User: The target is a helix-turn-helix domain-containing protein from Chitinophaga.

Target sequence: MPKKLEIVLLFAENLRRIRKEKGYSLRKLESRCVKIDNADLSRYEHADKNLYIGTLEEIAKALEVLAAELLLPPGYEIRKKE

Starting antibody Fv, with heavy (HC) and light (LC) chains each numbered sequentially: VH: EVQLQESGAELMKPGASVKISCKATGYTNVNVFTEWIKQRPGHSLEWIGEIHLGDGETYYNEKVKGKVTFTADASSNTAYMQLSSLTSEDSAVYYCARDKDGRLYWGQGTTLTVSS VL: DIELTQSPATLSVTPGDSVSLSCRASQSVRTSLHWYQQKSHESPRLLIKYASQLMSGIPSRFSGSGSGTDFTLSINSVETEDFGVYFCQQGLLYPYTFGGGTKLDIK

Backbone model:
Amino acid sequence: MPKKLEIVLLFAENLRRIRKEKGYSLRKLESRCVKIDNADLSRYEHADKNLYIGTLEEIAKALEVLAAELLLPPGYEIRKKE
Amino acid sequence: EVQLQESGAELMKPGASVKISCKATGYTNVNVFTEWIKQRPGHSLEWIGEIHLGDGETYYNEKVKGKVTFTADASSNTAYMQLSSLTSEDSAVYYCARDKDGRLYWGQGTTLTVSS
Amino acid sequence: DIELTQSPATLSVTPGDSVSLSCRASQSVRTSLHWYQQKSHESPRLLIKYASQLMSGIPSRFSGSGSGTDFTLSINSVETEDFGVYFCQQGLLYPYTFGGGTKLDIK
Repeated sequence: MPKKLEIVLLFAENLRRIRKEKGYSLRKLESRCVKIDNADLSRYEHADKNLYIGTLEEIAKALEVLAAELLLPPGYEIRKKE
Repeated sequence: EVQLQESGAELMKPGASVKISCKATGYTNVNVFTEWIKQRPGHSLEWIGEIHLGDGETYYNEKVKGKVTFTADASSNTAYMQLSSLTSEDSAVYYCARDKDGRLYWGQGTTLTVSS
Repeated sequence: DIELTQSPATLSVTPGDSVSLSCRASQSVRTSLHWYQQKSHESPRLLIKYASQLMSGIPSRFSGSGSGTDFTLSINSVETEDFGVYFCQQGLLYPYTFGGGTKLDIK
């Protein structure tokens, strides 16, 4: 069985974690997206689908986080330079 | 000070239905998920699924399809799990849990005993 | 479903011993592997999230390591309060799944 790409698994983990931390249902997140529906969001969270970088940007905007946060391994943080 | 209080122990007959409650106190945010977990005596934990308190969106483990129904009452900060068509395989402790601000809170568990 | 296999099933030790508990996943869960402690007649307690992040209030003698498919929970100098059952849980993909547990007993 071909293994799923590690970055797709990381994205799936971060998407679900951040969405649940924000308290968003998939229905709520879908409502904040322009082109991405509930079924696509579910597939992303199951690591069943790769994504374009533009899709990453749309999801990050809908979650009100930096796109980089969706690709950040757990235990790391992003700090804004002064 | 965040506490999850589950309903009390239940003794039920096969074929009946039961509804277990999970009420949170110590915060009022309804934008959270309630997780439901089953533990049969001497067995590991089994994830049943989850419900969003605020809008009622649910996710079920495929293994419990048709057995379990989640509902929620956002105004009382309470989630419910109903089990139907009870069998002896449903005898277990049922936990609710919520992740709040990076901490995981658990109910005290509801013991369900199904016997003829 | 992602299966988690814990070994050993039971580990008998004397207070002061150091121990390691194993959890192996049937496929990569990256670092989305969490460890719980459950004492008799109590709810589980989260010890470590994301393989290695120790939860607030958990003694520093607990540590976790690993990524992908092989994970270890270590207890340095076991204390009497540590006896109980330890479960691993993966949180990467639905359905979330738990390992079968390792019982830590007094020798």

All structures and binding changes here are computed, with no measurement to confirm them. What does LC Y50G+Q53W do?

Advisor: It ranks far lower than the starting design. LC Tyr50 rests against target Arg17, while LC Gln53 has no stable partner. Glycine removes that aromatic surface and tryptophan adds bulk nearby, but the candidate cannot be placed reliably, and either could be responsible.

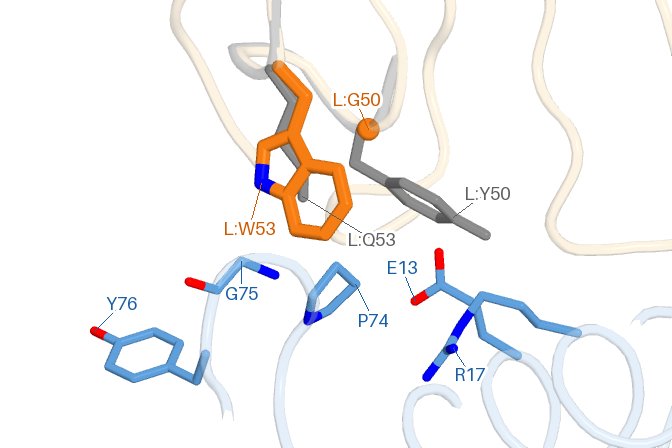
LC Y50G+Q53W is overlaid on the earlier pose, with old side chains gray, new ones orange, and target residues including Arg17 and Pro74 blue. Each close-up shows one of several predicted models, with close polar atoms joined by dashes; only those that persist from model to model count as bonds in the text.

User: And LC Y50K?

Advisor: This is predicted to diminish binding sharply. Its docking is uncertain, but lysine would put a positive charge where the ring meets target Arg17, plausibly trading packing for repulsion.

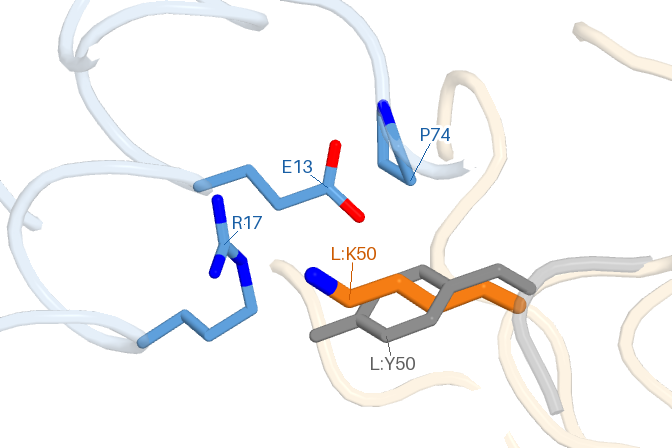
LC Y50K is overlaid near target Glu13, Arg17 and Pro74.

User: How does HC E35D fare?

Advisor: It is a poorer predicted binder. HC Glu35 forms a salt bridge with target Lys20. Aspartate keeps the charge but is one carbon shorter, so it may fall short, though no dependable structure shows this.

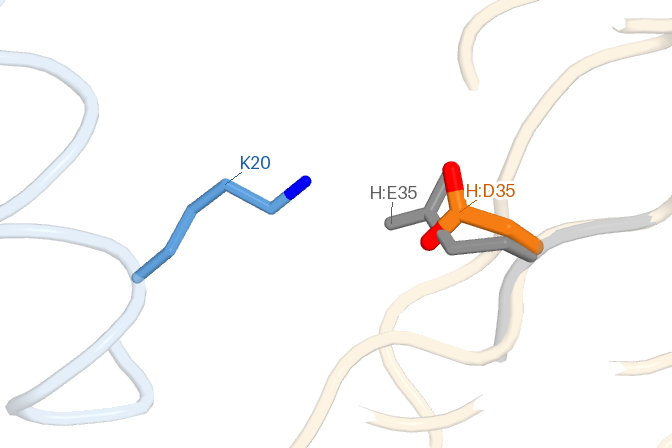
HC E35D is overlaid beside target Lys20.

User: What about LC R30K+L92Y?

Advisor: The pair is computed to be strongly unfavorable. LC Arg30 makes a salt bridge with target Glu6 and lies against Leu9 and Leu10, while LC Leu92 touches target Glu13. Tyrosine might crowd this helix, but the new contacts are unresolved and the replacements cannot be judged separately.

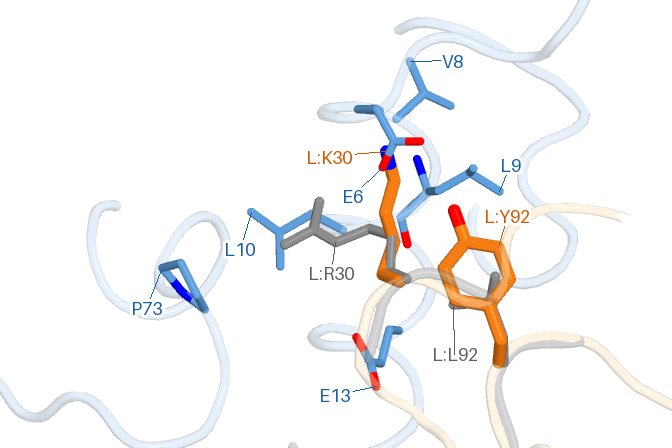
LC R30K+L92Y is overlaid near target Glu6, Leu9, Leu10 and Glu13.

User: And LC S32R?

Advisor: It ranks much lower. LC Ser32 hydrogen-bonds to target Glu13. Although arginine complements that acid's charge, no convincing complex emerges, perhaps because the space suits only a small side chain.

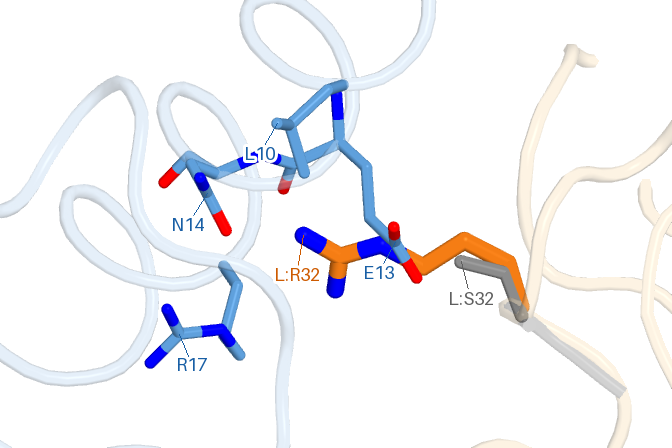
LC S32R is overlaid near target Glu13, Asn14 and Arg17.

User: What happens with LC L93V+Y96R?

Advisor: Binding is predicted to diminish greatly. LC Leu93 leans on target His46, and LC Tyr96 grazes target Arg16 and Lys20. The new arrangement is unclear: valine could lose reach, arginine could repel those basic residues, or both.

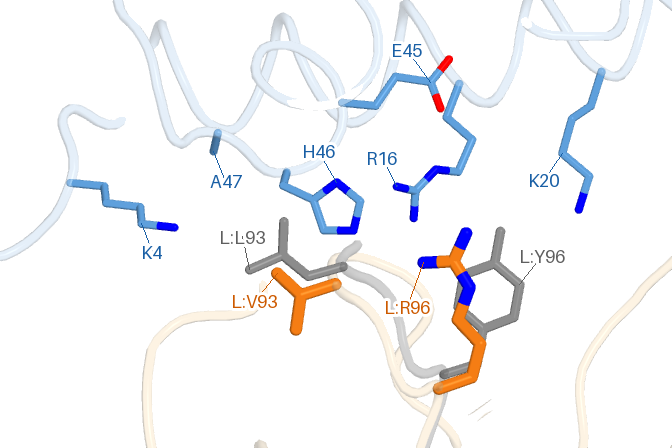
LC L93V+Y96R is overlaid near target Arg16, Lys20 and His46.

User: How about HC E57Q + LC Y94K?

Advisor: That candidate is a far poorer predicted binder. HC Glu57 lies along target Ser25 to Arg27, hydrogen-bonding to the backbone of Leu26 and Arg27. LC Tyr94 sits against target Arg16 and His46. Glutamine may weaken those bonds, and lysine brings positive charge toward Arg16, but there is no trustworthy pose to check either idea.

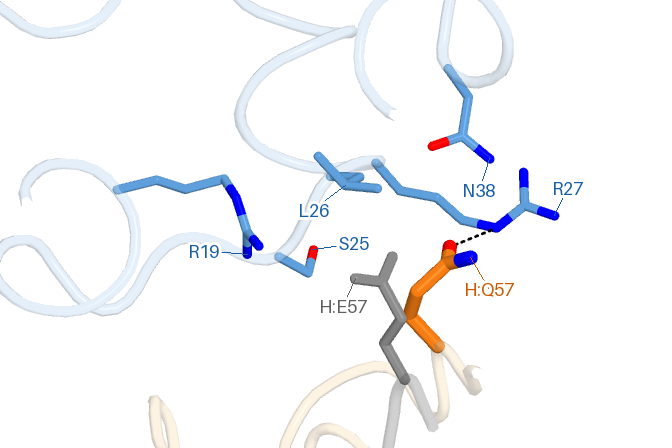
HC E57Q appears with target Ser25, Leu26 and Arg27.

User: And LC Y50E?

Advisor: It is computed to be highly unfavorable. Glutamate could in principle pair with target Arg17, yet the complex is poorly defined. Since both charges fare badly here, losing tyrosine's broad ring is a likelier explanation than repulsion alone.

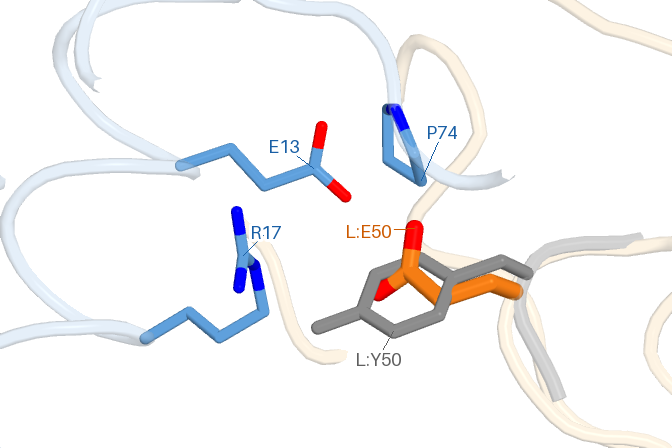
LC Y50E is overlaid near target Glu13, Arg17 and Pro74.

User: What does LC L92N do?

Advisor: It ranks far lower. LC Leu92 presses against target Glu13. Asparagine's placement is uncertain, but its smaller, polar side chain probably substitutes poorly for that hydrocarbon surface.

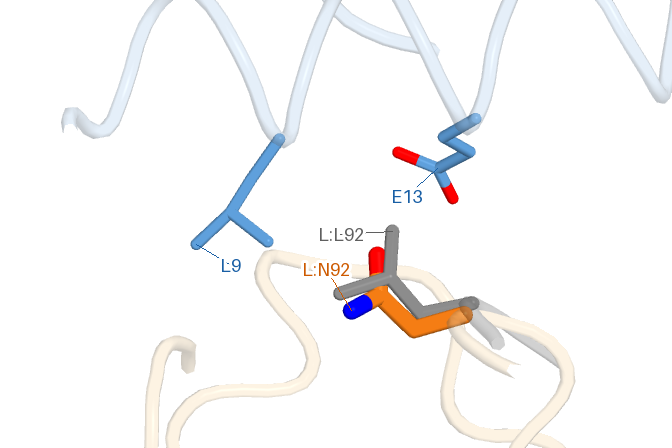
LC L92N is overlaid beside target Leu9 and Glu13.

User: What about HC F33W + LC L93Y?

Advisor: Together they are predicted to diminish binding substantially. HC Phe33 nestles against target Lys20 and Tyr24, and LC Leu93 against target His46. Both replacements add bulk, so crowding is plausible, although no clear binding mode emerges.

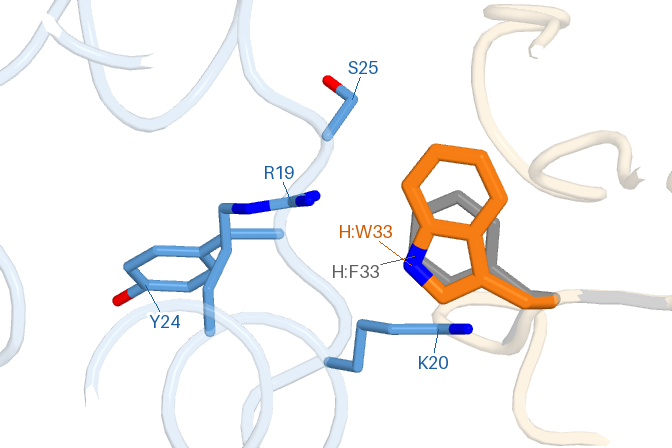
HC F33W is overlaid near target Lys20 and Tyr24.

User: And HC F33W alone?

Advisor: It ranks lower, though less severely than the pair. The geometry remains uncertain, but the larger ring may fit poorly against target Lys20 and Tyr24. The comparison suggests that LC L93Y adds its own cost.

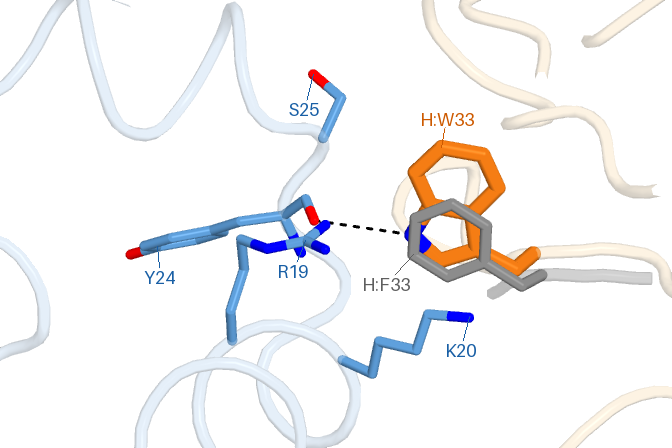
HC F33W appears with target Arg19, Lys20, Tyr24 and Ser25.

User: How does LC T31I+L92I fare?

Advisor: It is a better predicted binder and replaces the starting design as the current lead. LC Thr31 only brushes target Glu13 and Pro74, whereas isoleucine settles against Pro74. LC Ile92 keeps the contact with target Glu13 and adds Leu9. Extra nonpolar packing probably helps, though neither replacement can take sole credit.

Elsewhere, HC Tyr59 leaves target Leu26 to pack and hydrogen-bond with His46, and LC Tyr94 gains a hydrogen bond to target Lys20.

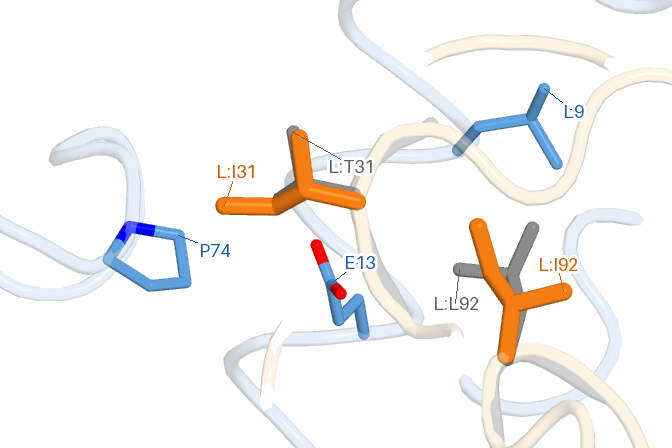
LC T31I+L92I appears with target Leu9, Glu13 and Pro74.

User: What about LC Y50I on that lead?

Advisor: It is computed to be very unfavorable. In the current lead, LC Tyr50 touches both target Arg17 and Pro74. Isoleucine yields no reliable complex, suggesting that hydrophobicity alone cannot stand in for the flat ring.

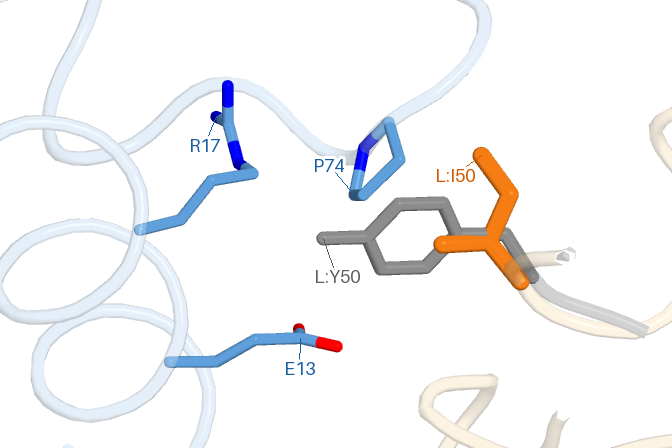
LC Y50I is overlaid near target Glu13, Arg17 and Pro74.

User: And LC R30L?

Advisor: This is predicted to boost binding, and it joins the current lead. LC Arg30 has salt bridges to target Glu6 and Glu13 and lies against Leu9 and Leu10. Leucine gives up the bridges but fits against Glu6, Leu9 and Leu10. Target Arg16 also gains hydrogen bonds with LC Tyr96 and the backbone of LC Gly91 and Ile92. A compact nonpolar residue may suit this leucine patch and let the neighboring loop settle.

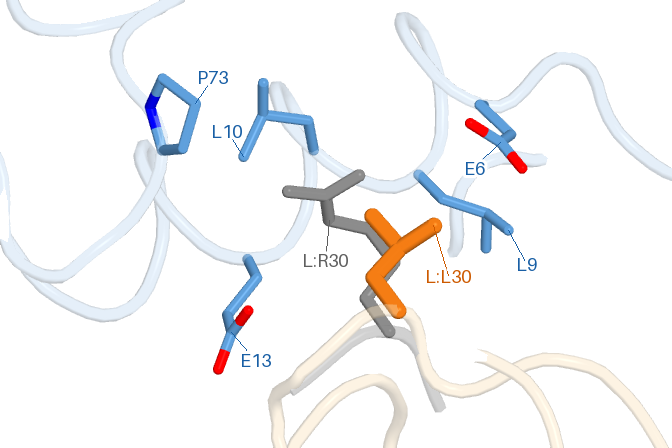
LC R30L appears with target Glu6, Leu9, Leu10 and Glu13.

User: What does HC L53I do?

Advisor: It ranks about level with the current lead and is not kept. Neither side chain consistently touches the target, which probably explains the indifference.

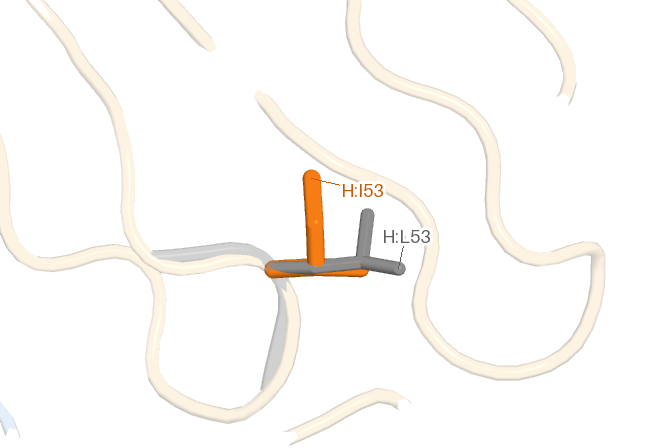
HC L53I appears with no target residue close enough to draw.

User: How about LC Q53M+I92L?

Advisor: Predicted binding is essentially unchanged, so the current lead stays. LC Gln53 skims target Pro74 and Gly75, while methionine rests on Pro74. LC Leu92 retains isoleucine's contacts with target Leu9 and Glu13 and its backbone bond to Arg16, but LC Tyr96 loses its bond to Arg16. The gain and loss may cancel.

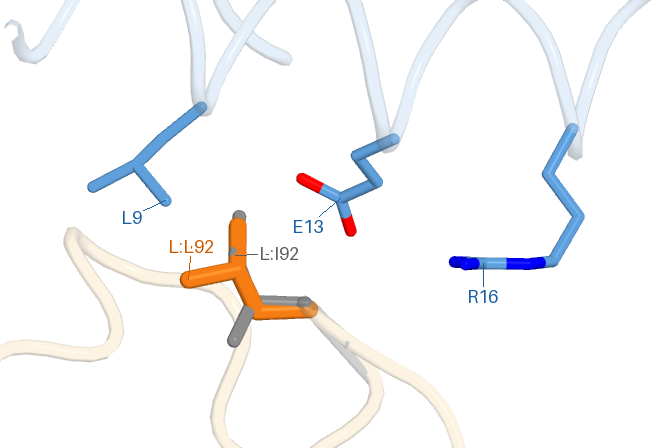
LC I92L appears with target Leu9, Glu13 and Arg16.

User: And HC D101N?

Advisor: It is computed to be roughly neutral and is not carried forward. Neither residue has a lasting target contact, so this charge seems to matter little.

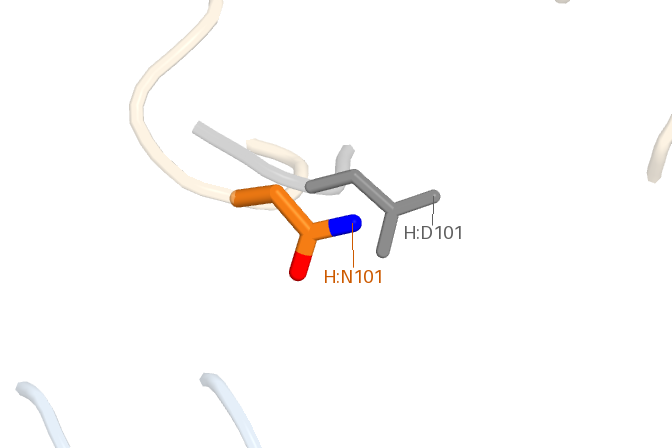
HC D101N appears with no target residue close enough to draw.

User: Which design is best overall?

Advisor: The one carrying LC R30L+T31I+L92I, a far better predicted binder than the start, with a confidently modelled interface.

Its sequence: VH: EVQLQESGAELMKPGASVKISCKATGYTNVNVFTEWIKQRPGHSLEWIGEIHLGDGETYYNEKVKGKVTFTADASSNTAYMQLSSLTSEDSAVYYCARDKDGRLYWGQGTTLTVSS VL: DIELTQSPATLSVTPGDSVSLSCRASQSVLISLHWYQQKSHESPRLLIKYASQLMSGIPSRFSGSGSGTDFTLSINSVETEDFGVYFCQQGILYPYTFGGGTKLDIK

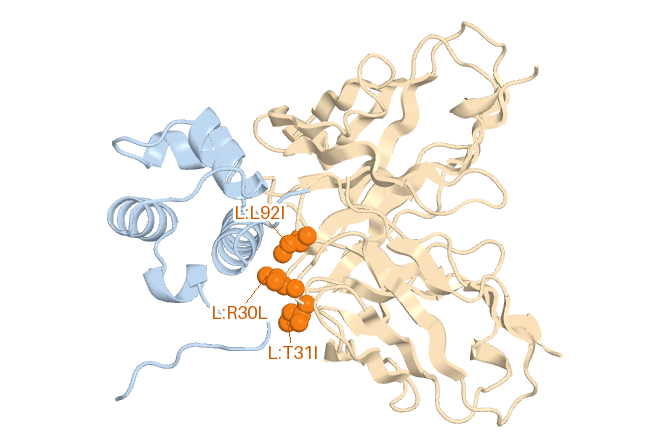
The whole complex shows the target in pale blue, the binder in pale orange, and side chains changed from the start as orange spheres.

User: What does this target want from a binder?

Advisor: The predictions favor aliphatic side chains at LC 30, 31 and 92, covering target Leu9, Leu10 and Pro74. They also favor keeping small, polar LC Ser32 at target Glu13, aromatic LC Tyr50 near Pro74, and LC Leu93 against His46. LC Tyr94, Tyr96 and the nearby backbone engage target Arg16 and Lys20.

On the heavy chain, they favor acidic Glu35 and Glu50 around target Lys20, with Phe33 alongside. HC His52, Asp55 and Glu57 supply polar contacts from target Gly23 to Arg27, and HC Tyr59 meets target His46.

They argue against losing the ring at LC 50, shortening HC Glu35, enlarging HC Phe33, or putting arginine at LC 32 or asparagine at LC 92. Positive charge near target Arg16 and Lys20 also looks risky, though that evidence comes only from paired replacements.